The target is general transcription and DNA repair factor IIH subunit TFB5 from Ostreococcus.

Target sequence: MVSAVHGVMITADVPIKQYILHLNDVAPAERKFVVVDLDARRVLVQPDAVDAIHREIEAFQQSTQYVAPLASAKP

Starting nanobody, numbered sequentially along the chain: QVQLVESGGGLVQVGGSLRLSCVVSGSISSHYITGWYRQAPGKRREMVADIYFSGYAYYAGSVKGRFTISRDNAKKTSYLQMNNVKPEDTGVYYCRLADGDTYWGQGTQVTVSS

All structures and binding effects described here are computed rather than measured, and may be mistaken.

## Variant 1

The starting nanobody, the first template, receives Phe53→Ile in CDR2 and Ala98→Gly in CDR3. Phe53 rests against target Ala59 and Ser63, and Ala98 against target Val26. For this binder, the pair is predicted to hinder binding, and it is dropped. The variant cannot be placed reliably on the target. Both mutations remove nonpolar surface, which may loosen the fit.

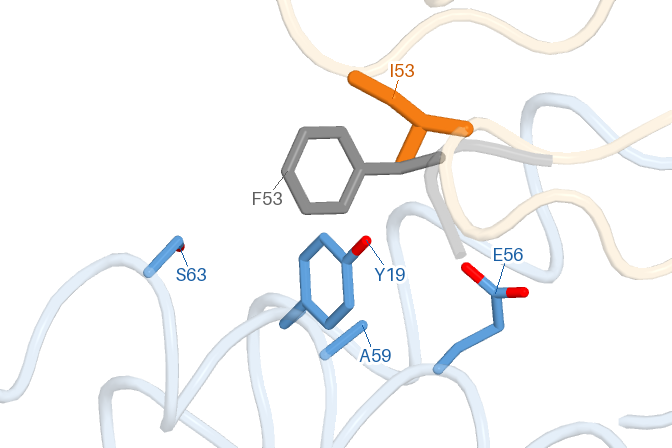
Phe53→Ile near target Tyr19, Glu56, Ala59 and Ser63, with the old side chain gray, the new one orange and target residues blue. In every panel, a dashed line is a polar contact in that particular model; some don't hold up in repeat predictions, and the text doesn't count them.

## Variant 2

Asp50→Trp and Tyr58→Gln alter CDR2 residues that meet target Arg31, Asp50 through a salt bridge and Tyr58 through packing. Introducing them is expected to lower binding, so the template stands. No dependable complex emerges. The arginine probably suffers from losing its charge partner, its aromatic neighbor, or both.

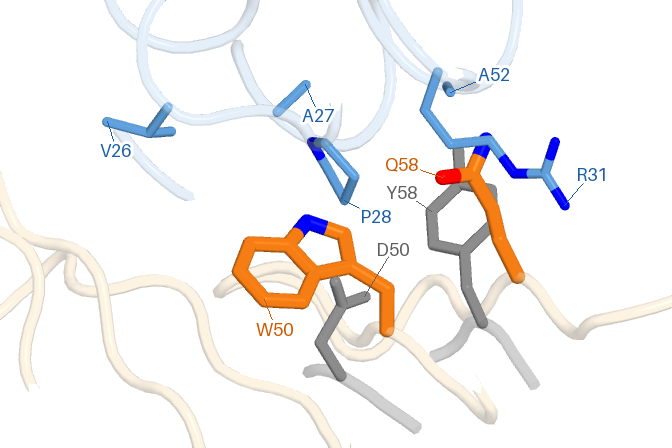
Asp50→Trp and Tyr58→Gln with target Val26, Ala27, Pro28, Arg31 and Ala52.

## Variant 3

Tyr58→Ile replaces the ring lying against target Arg31, while Arg96→Lys changes a CDR3 residue that only grazes target Val26. These mutations weaken predicted affinity and are not kept. The binding geometry is uncertain. Isoleucine offers neither a flat face nor a polar group to the arginine, though the lysine could also contribute.

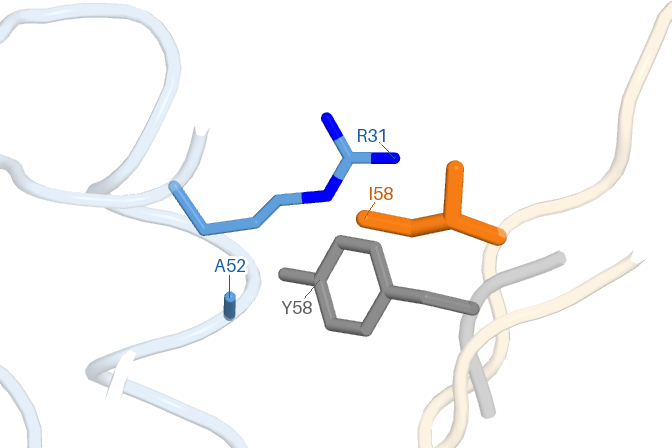
Tyr58→Ile beside target Arg31 and Ala52.

## Variant 4

Tyr56→Phe in CDR2 is paired with Arg96→Val. Tyr56 lies along target Arg55, and Arg96 has marginal contact with target Val26. Once both are introduced, the nanobody becomes a weaker binder in the model, and the template is retained. Its position on the target is unresolved. Phenylalanine preserves the ring, so the missing hydroxyl or the change at position 96 may be responsible.

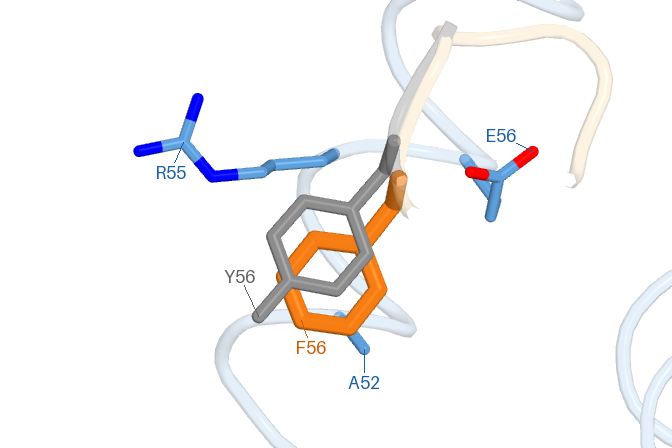
Tyr56→Phe with target Ala52, Arg55 and Glu56.

## Variant 5

Tyr56→Glu and Arg96→Tyr change the same positions, next to target Arg55 and Val26 respectively. The combination is predicted to hinder binding and is set aside. No trustworthy pose is obtained. Glutamate could pair with target Arg55, but target Glu56 is nearby and might repel it; the effect of losing Arg96 cannot be separated.

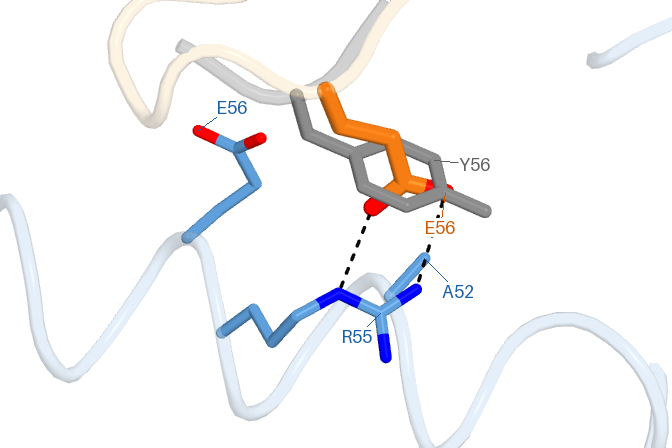
Tyr56→Glu with target Ala52, Arg55 and Glu56.

## Variant 6

Tyr52→His and Tyr56→Asp both fall in CDR2. Tyr52 contacts target Leu23 and Glu56 and hydrogen-bonds to target Arg31, while Tyr56 leans on target Arg55. Introducing the pair is expected to lower binding sharply, and it is discarded. The model settles on no clear arrangement. Histidine is probably too short to reproduce the tyrosine's hydrogen bond, and aspartate again puts negative charge near target Glu56.

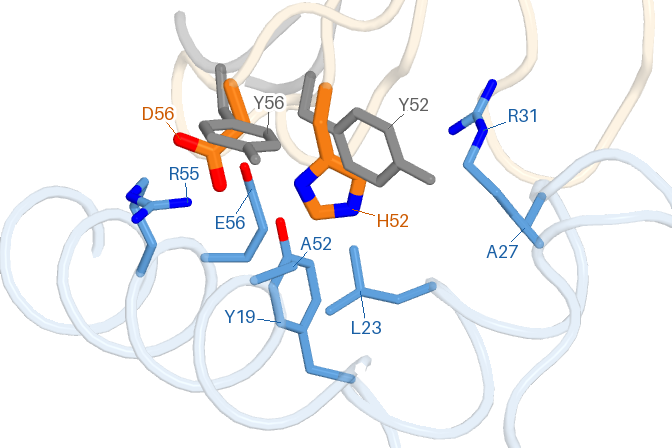
Tyr52→His and Tyr56→Asp, overlaid on the template's pose, with target Leu23, Arg31, Arg55 and Glu56.

## Variant 7

This variant combines Ile33→Leu in CDR1 with Ser54→Leu and Tyr58→Met in CDR2. Ile33 touches target Val26, Ser54 hydrogen-bonds to target Glu56 through backbone and side chain, and Tyr58 covers target Arg31. The set weakens computed affinity, leaving the template unchanged. New contacts cannot be assigned with confidence. The change at 33 is conservative, so the lost serine hydroxyl or tyrosine ring is the likelier cause.

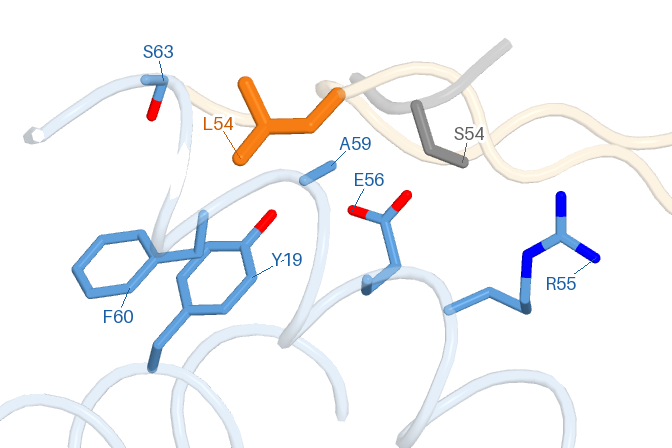
Ser54→Leu among target Tyr19, Arg55, Glu56, Ala59, Phe60 and Ser63.

## Variant 8

Ser54→Arg replaces a hydrogen-bond partner of target Glu56, and Tyr58→Asp replaces the ring against target Arg31. With these in place, the nanobody is predicted to become a much weaker binder, and neither is retained. No reliable pose results, although each new charge is opposite to that of its target neighbor. Side-chain size and geometry may matter more here than charge pairing.

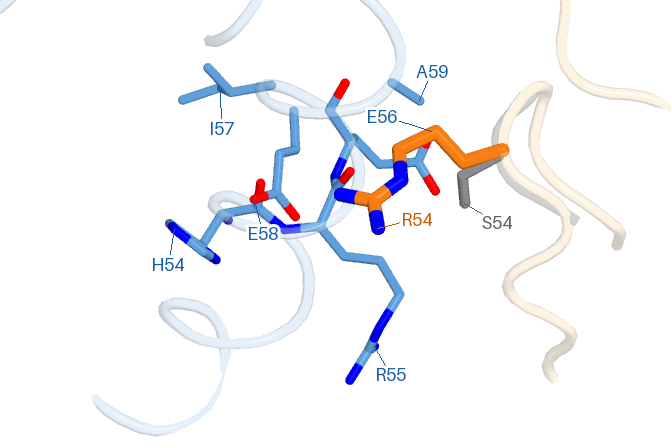
Ser54→Arg, overlaid on the template's pose, along target His54 to Ala59.

## Variant 9

Tyr32→Met changes a CDR1 residue with no persistent target contact, and Phe53→Leu changes the one resting on target Ala59 and Ser63. For this binder, the pair is predicted to help binding, and it enters the template. Leu53 packs against target Ala59 and Phe60, while Met32 makes no stable contact. Leucine may fit this nonpolar helix surface better than phenylalanine or the β-branched isoleucine of variant 1, although an indirect effect of Met32 is possible.

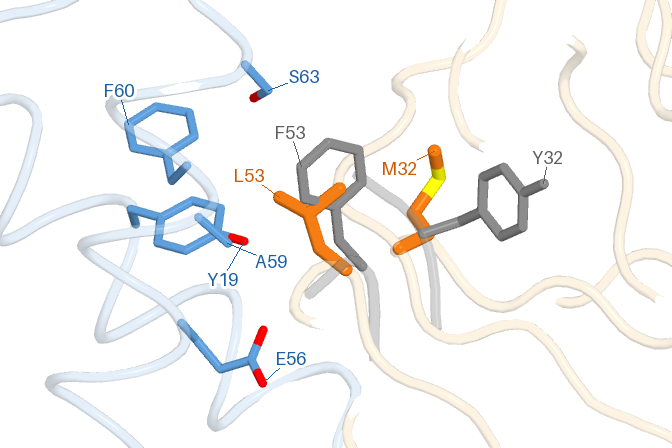
Phe53→Leu and Tyr32→Met with target Tyr19, Glu56, Ala59, Phe60 and Ser63.

## Variant 10

The mutations are His31→Val in CDR1, Tyr52→Ser in CDR2 and Gly100→Leu in CDR3. His31 lies against target Tyr19 and Phe60, Tyr52 hydrogen-bonds to target Arg31 and contacts target Glu56, and Gly100 brushes target His22 and Val26. Introducing all three is expected to lower binding greatly, so variant 9 remains the template. The complex is poorly defined. As in variant 6, shortening Tyr52 plausibly removes a central support.

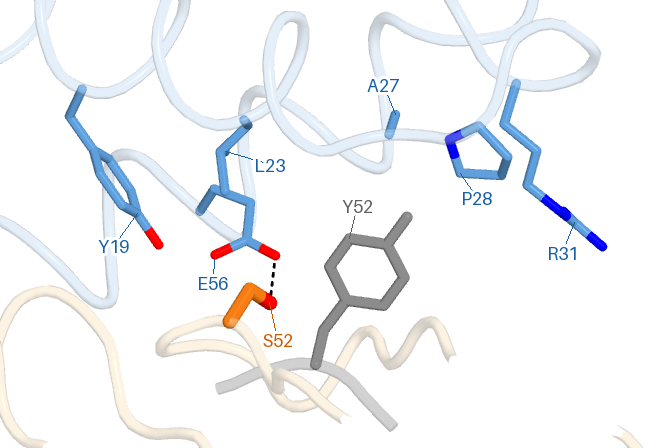
Tyr52→Ser with target Tyr19, Leu23, Ala27, Pro28, Arg31 and Glu56.

## Variant 11

Ile33→Leu is combined with Tyr56→Thr, at positions that pack against target Val26 and Arg55 respectively. The pair improves predicted affinity and is carried forward. Leu33 keeps the Val26 contact, and Thr56 hydrogen-bonds to Arg55. Binder Met32 now also reaches target Val26, while binder His31 leaves target Phe60. A small, neutral hydroxyl side chain may suit this spot between opposite target charges, but the gain could equally come from CDR1 repacking.

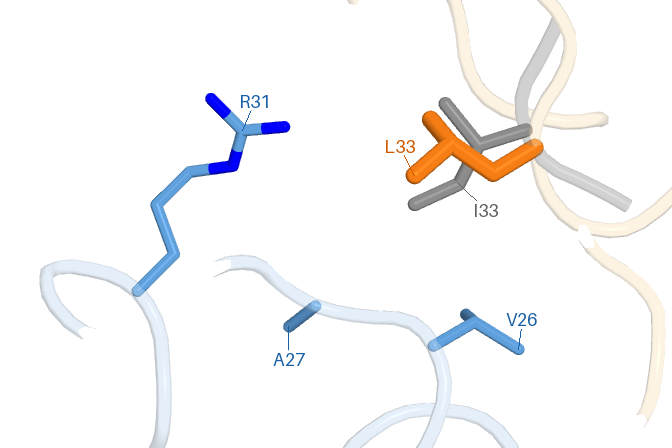
Ile33→Leu with target Val26, Ala27 and Arg31.

## Variant 12

His31→Ile in CDR1 accompanies Asp99→Ser and Gly100→Ser in CDR3. His31 now has no lasting target contact, Asp99 grazes target Val26, and Gly100 grazes target Asp25 and Val26. Once these are introduced, the nanobody becomes a tighter binder in the model and serves as the new template.

The Ser99 backbone hydrogen-bonds to target His22, which Ser100 only skims, and Ile31 makes no steady contact. Elsewhere, binder Ser30 gains a hydrogen bond to target Ser63, Met32 packs against target Leu23, and Arg96 hydrogen-bonds to the backbone of target Val26. Removing a negative charge near target Asp25 may let the loops settle closer, though no mutation is tested alone.

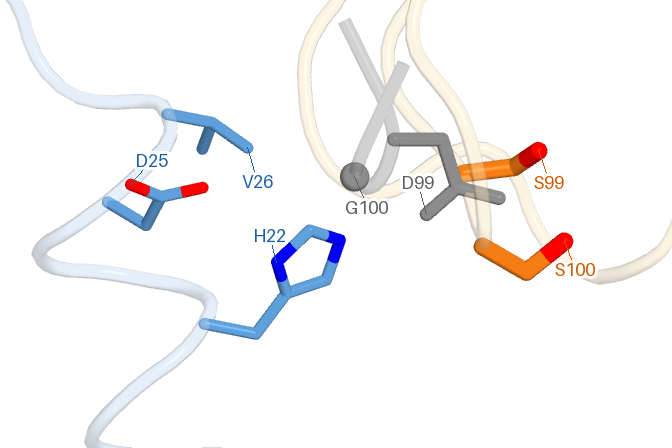
Asp99→Ser and Gly100→Ser with target His22, Asp25 and Val26.

## Variant 13

This variant carries Met32→Trp, Ser54→Met and Ser100→Tyr. Met32 nestles among target Tyr19, His22, Leu23 and Val26; Ser54 touches target Arg55 and hydrogen-bonds to target Glu56; Ser100 skims target His22. The set is predicted to hinder binding severely and is dropped. No convincing pose is found. Every replacement is larger, suggesting crowding, and the Ser54 hydroxyl is lost too.

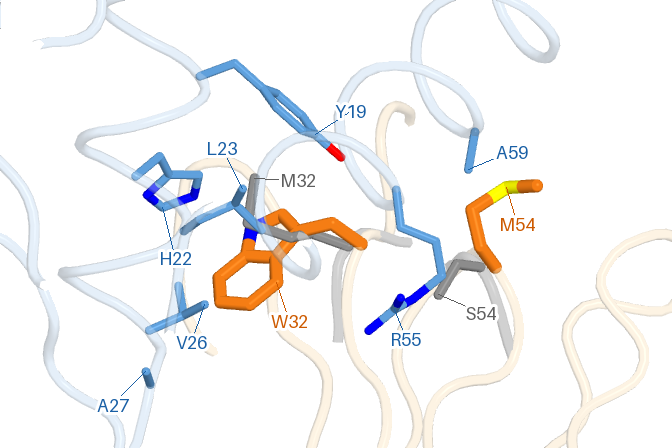
Met32→Trp and Ser54→Met, overlaid on the template's pose, with target Tyr19, His22, Leu23, Val26 and Arg55.

## Variant 14

Ser30→Tyr in CDR1 joins Leu53→Pro and Tyr58→Ser. Ser30 hydrogen-bonds to target Ser63, Leu53 sits on target Ala59 and Phe60, and Tyr58 lies against target Arg31. Introducing these is expected to lower binding substantially, and the template stands.

Tyr30 packs against and hydrogen-bonds to target Tyr19, and Ser58 does likewise with target Arg31. However, Pro53 makes only glancing contact with target Tyr19 and Glu56, and binder Tyr52 loses its bond to Arg31. The new interactions apparently cannot compensate for a disturbed CDR2.

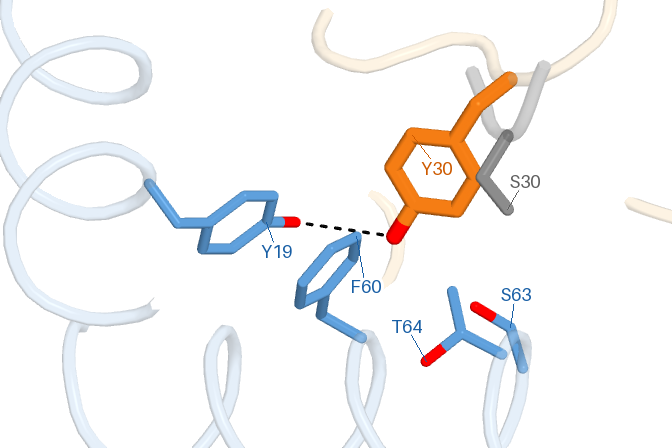
Ser30→Tyr with target Tyr19, Phe60, Ser63 and Thr64.

## Variant 15

Leu33→Val, Leu53→Tyr and Tyr58→Phe alter residues that pack, respectively, against target Val26, target Ala59 and Phe60, and target Arg31. Together they markedly weaken computed affinity and are not adopted. Val33 scarcely reaches Val26, and binder Met32 loses that contact. Tyr53 keeps Ala59 and forms a backbone hydrogen bond to target Glu56, but gives up Phe60. Phe58 stays against Arg31. Reduced nonpolar packing on both target helices is a plausible explanation.

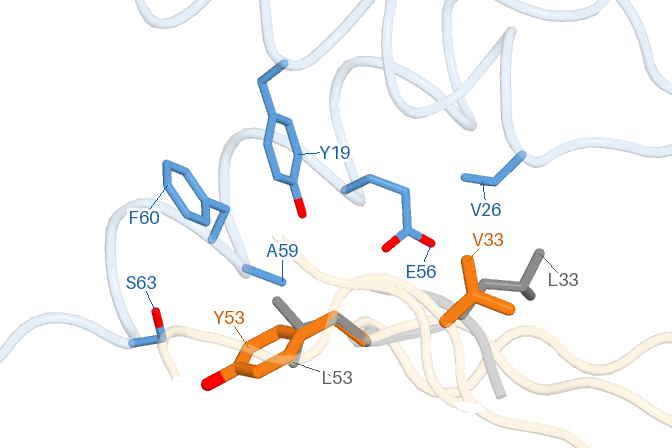
Leu53→Tyr and Leu33→Val with target Tyr19, Val26, Glu56, Ala59, Phe60 and Ser63.

## Variant 16

Leu33→Ala shortens the side chain on target Val26, and Tyr58→Phe removes the hydroxyl from the ring on target Arg31. With both introduced, the nanobody becomes a far weaker binder in the prediction, so the template is kept. Ala33 has no stable target contact, whereas Phe58 still meets Arg31. Binder Leu53 gains a backbone hydrogen bond to target Glu56, and Ser30 loses its bond to target Ser63. Poor coverage of Val26 probably matters, but variants 15 and 16 also share Phe58, so its missing hydroxyl could contribute.

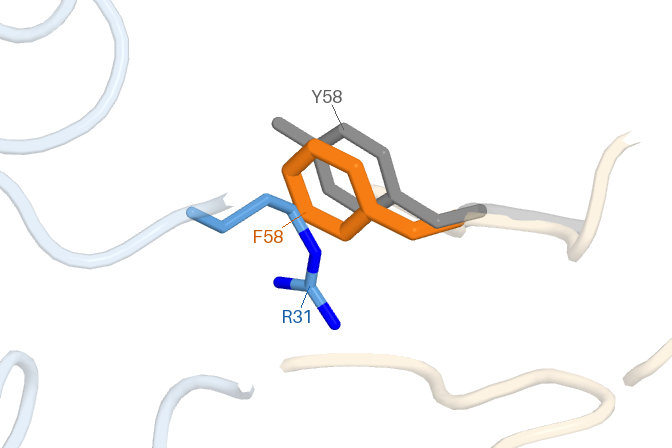
Tyr58→Phe beside target Arg31.

## Variant 17

Asp50→Glu, Leu53→Ala and Ser54→Val all lie in CDR2. Asp50 forms the salt bridge with target Arg31, Leu53 contacts target Ala59 and Phe60, and Ser54 touches target Arg55 and bonds to target Glu56. For this binder, the set is predicted to hinder binding strongly, and it is discarded. The orientation on the target is uncertain. Glutamate preserves charge but changes reach, alanine offers little packing, and valine lacks a hydroxyl; any of these could be responsible.

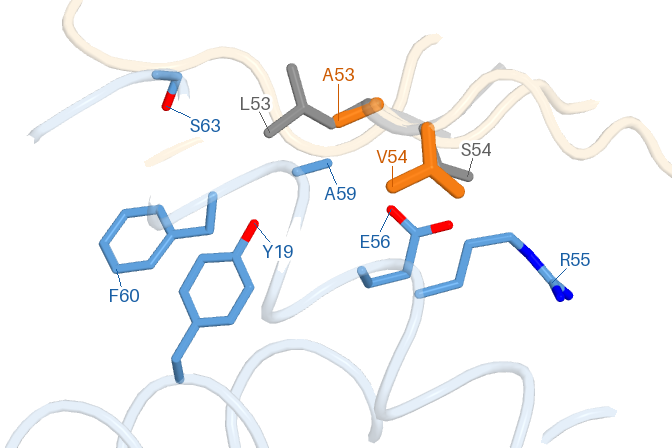
Ser54→Val and Leu53→Ala, overlaid on the template's pose, with target Arg55, Glu56, Ala59 and Phe60.

## Variant 18

Ser54→Asn changes the residue beside target Arg55 and Glu56, and Ser100→Ala changes one that lightly touches target His22. Introducing the pair is expected to lower binding considerably, and it is not kept. No well-defined complex is obtained. Because position 100 makes so little contact, position 54 is the likelier cause: asparagine is polar but may be too large to bond as serine does.

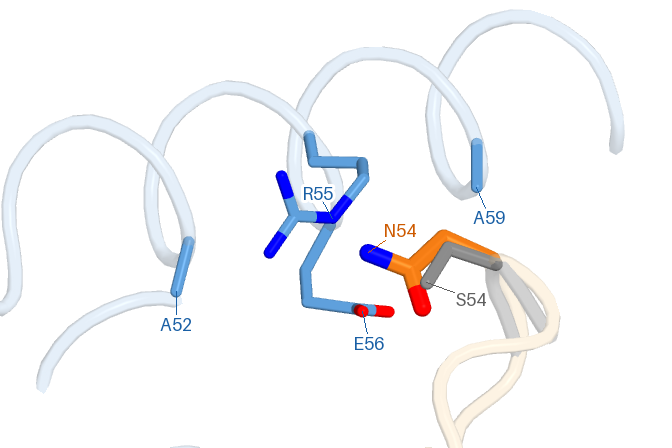
Ser54→Asn, overlaid on the template's pose, with target Ala52, Arg55, Glu56 and Ala59.

## Final design and target preferences

Variant 12 is the best design overall, carrying His31→Ile, Tyr32→Met, Ile33→Leu, Phe53→Leu, Tyr56→Thr, Asp99→Ser and Gly100→Ser. Its predicted binding is far better than that of the starting nanobody, and its interface is modelled with moderate confidence.

Final sequence: QVQLVESGGGLVQVGGSLRLSCVVSGSISSIMLTGWYRQAPGKRREMVADIYLSGTAYYAGSVKGRFTISRDNAKKTSYLQMNNVKPEDTGVYYCRLASSDTYWGQGTQVTVSS

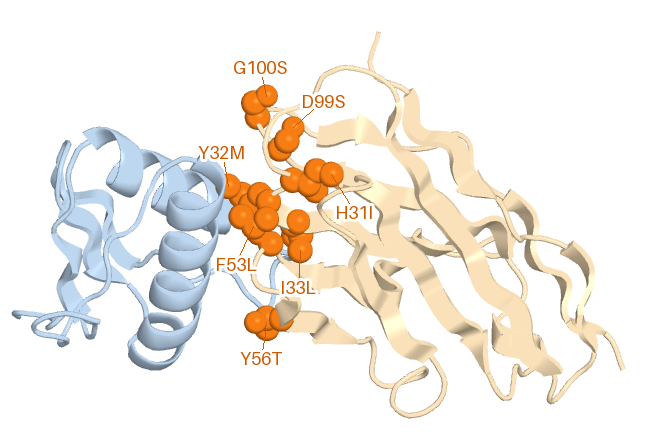
The final complex, with the target pale blue, the binder pale orange and side chains that differ from the start as orange spheres.

The predictions favor medium-sized nonpolar side chains against the target's helices: binder Met32 among target Tyr19, His22, Leu23 and Val26, Leu33 on target Val26 alongside Ala98, and Leu53 on target Ala59 and Phe60. Around target Arg31, they favor keeping binder Asp50 for the salt bridge, Tyr52 for hydrogen bonding and Tyr58 for packing. Target Glu56 and Arg55 appear best served by small hydroxyl side chains, binder Ser54 and Thr56. Further hydrogen bonds link binder Ser30 to target Ser63, the Ser99 backbone to target His22, and Arg96 to the backbone of target Val26.

The predictions disfavor replacing binder Ser54 with anything larger, substituting Asp50, Tyr52, Tyr58 or Arg96, shortening Leu33 or Leu53, placing an acid at 56, and adding bulk at 32 or 100. Every variant carries several mutations, so these preferences are inferences from combinations.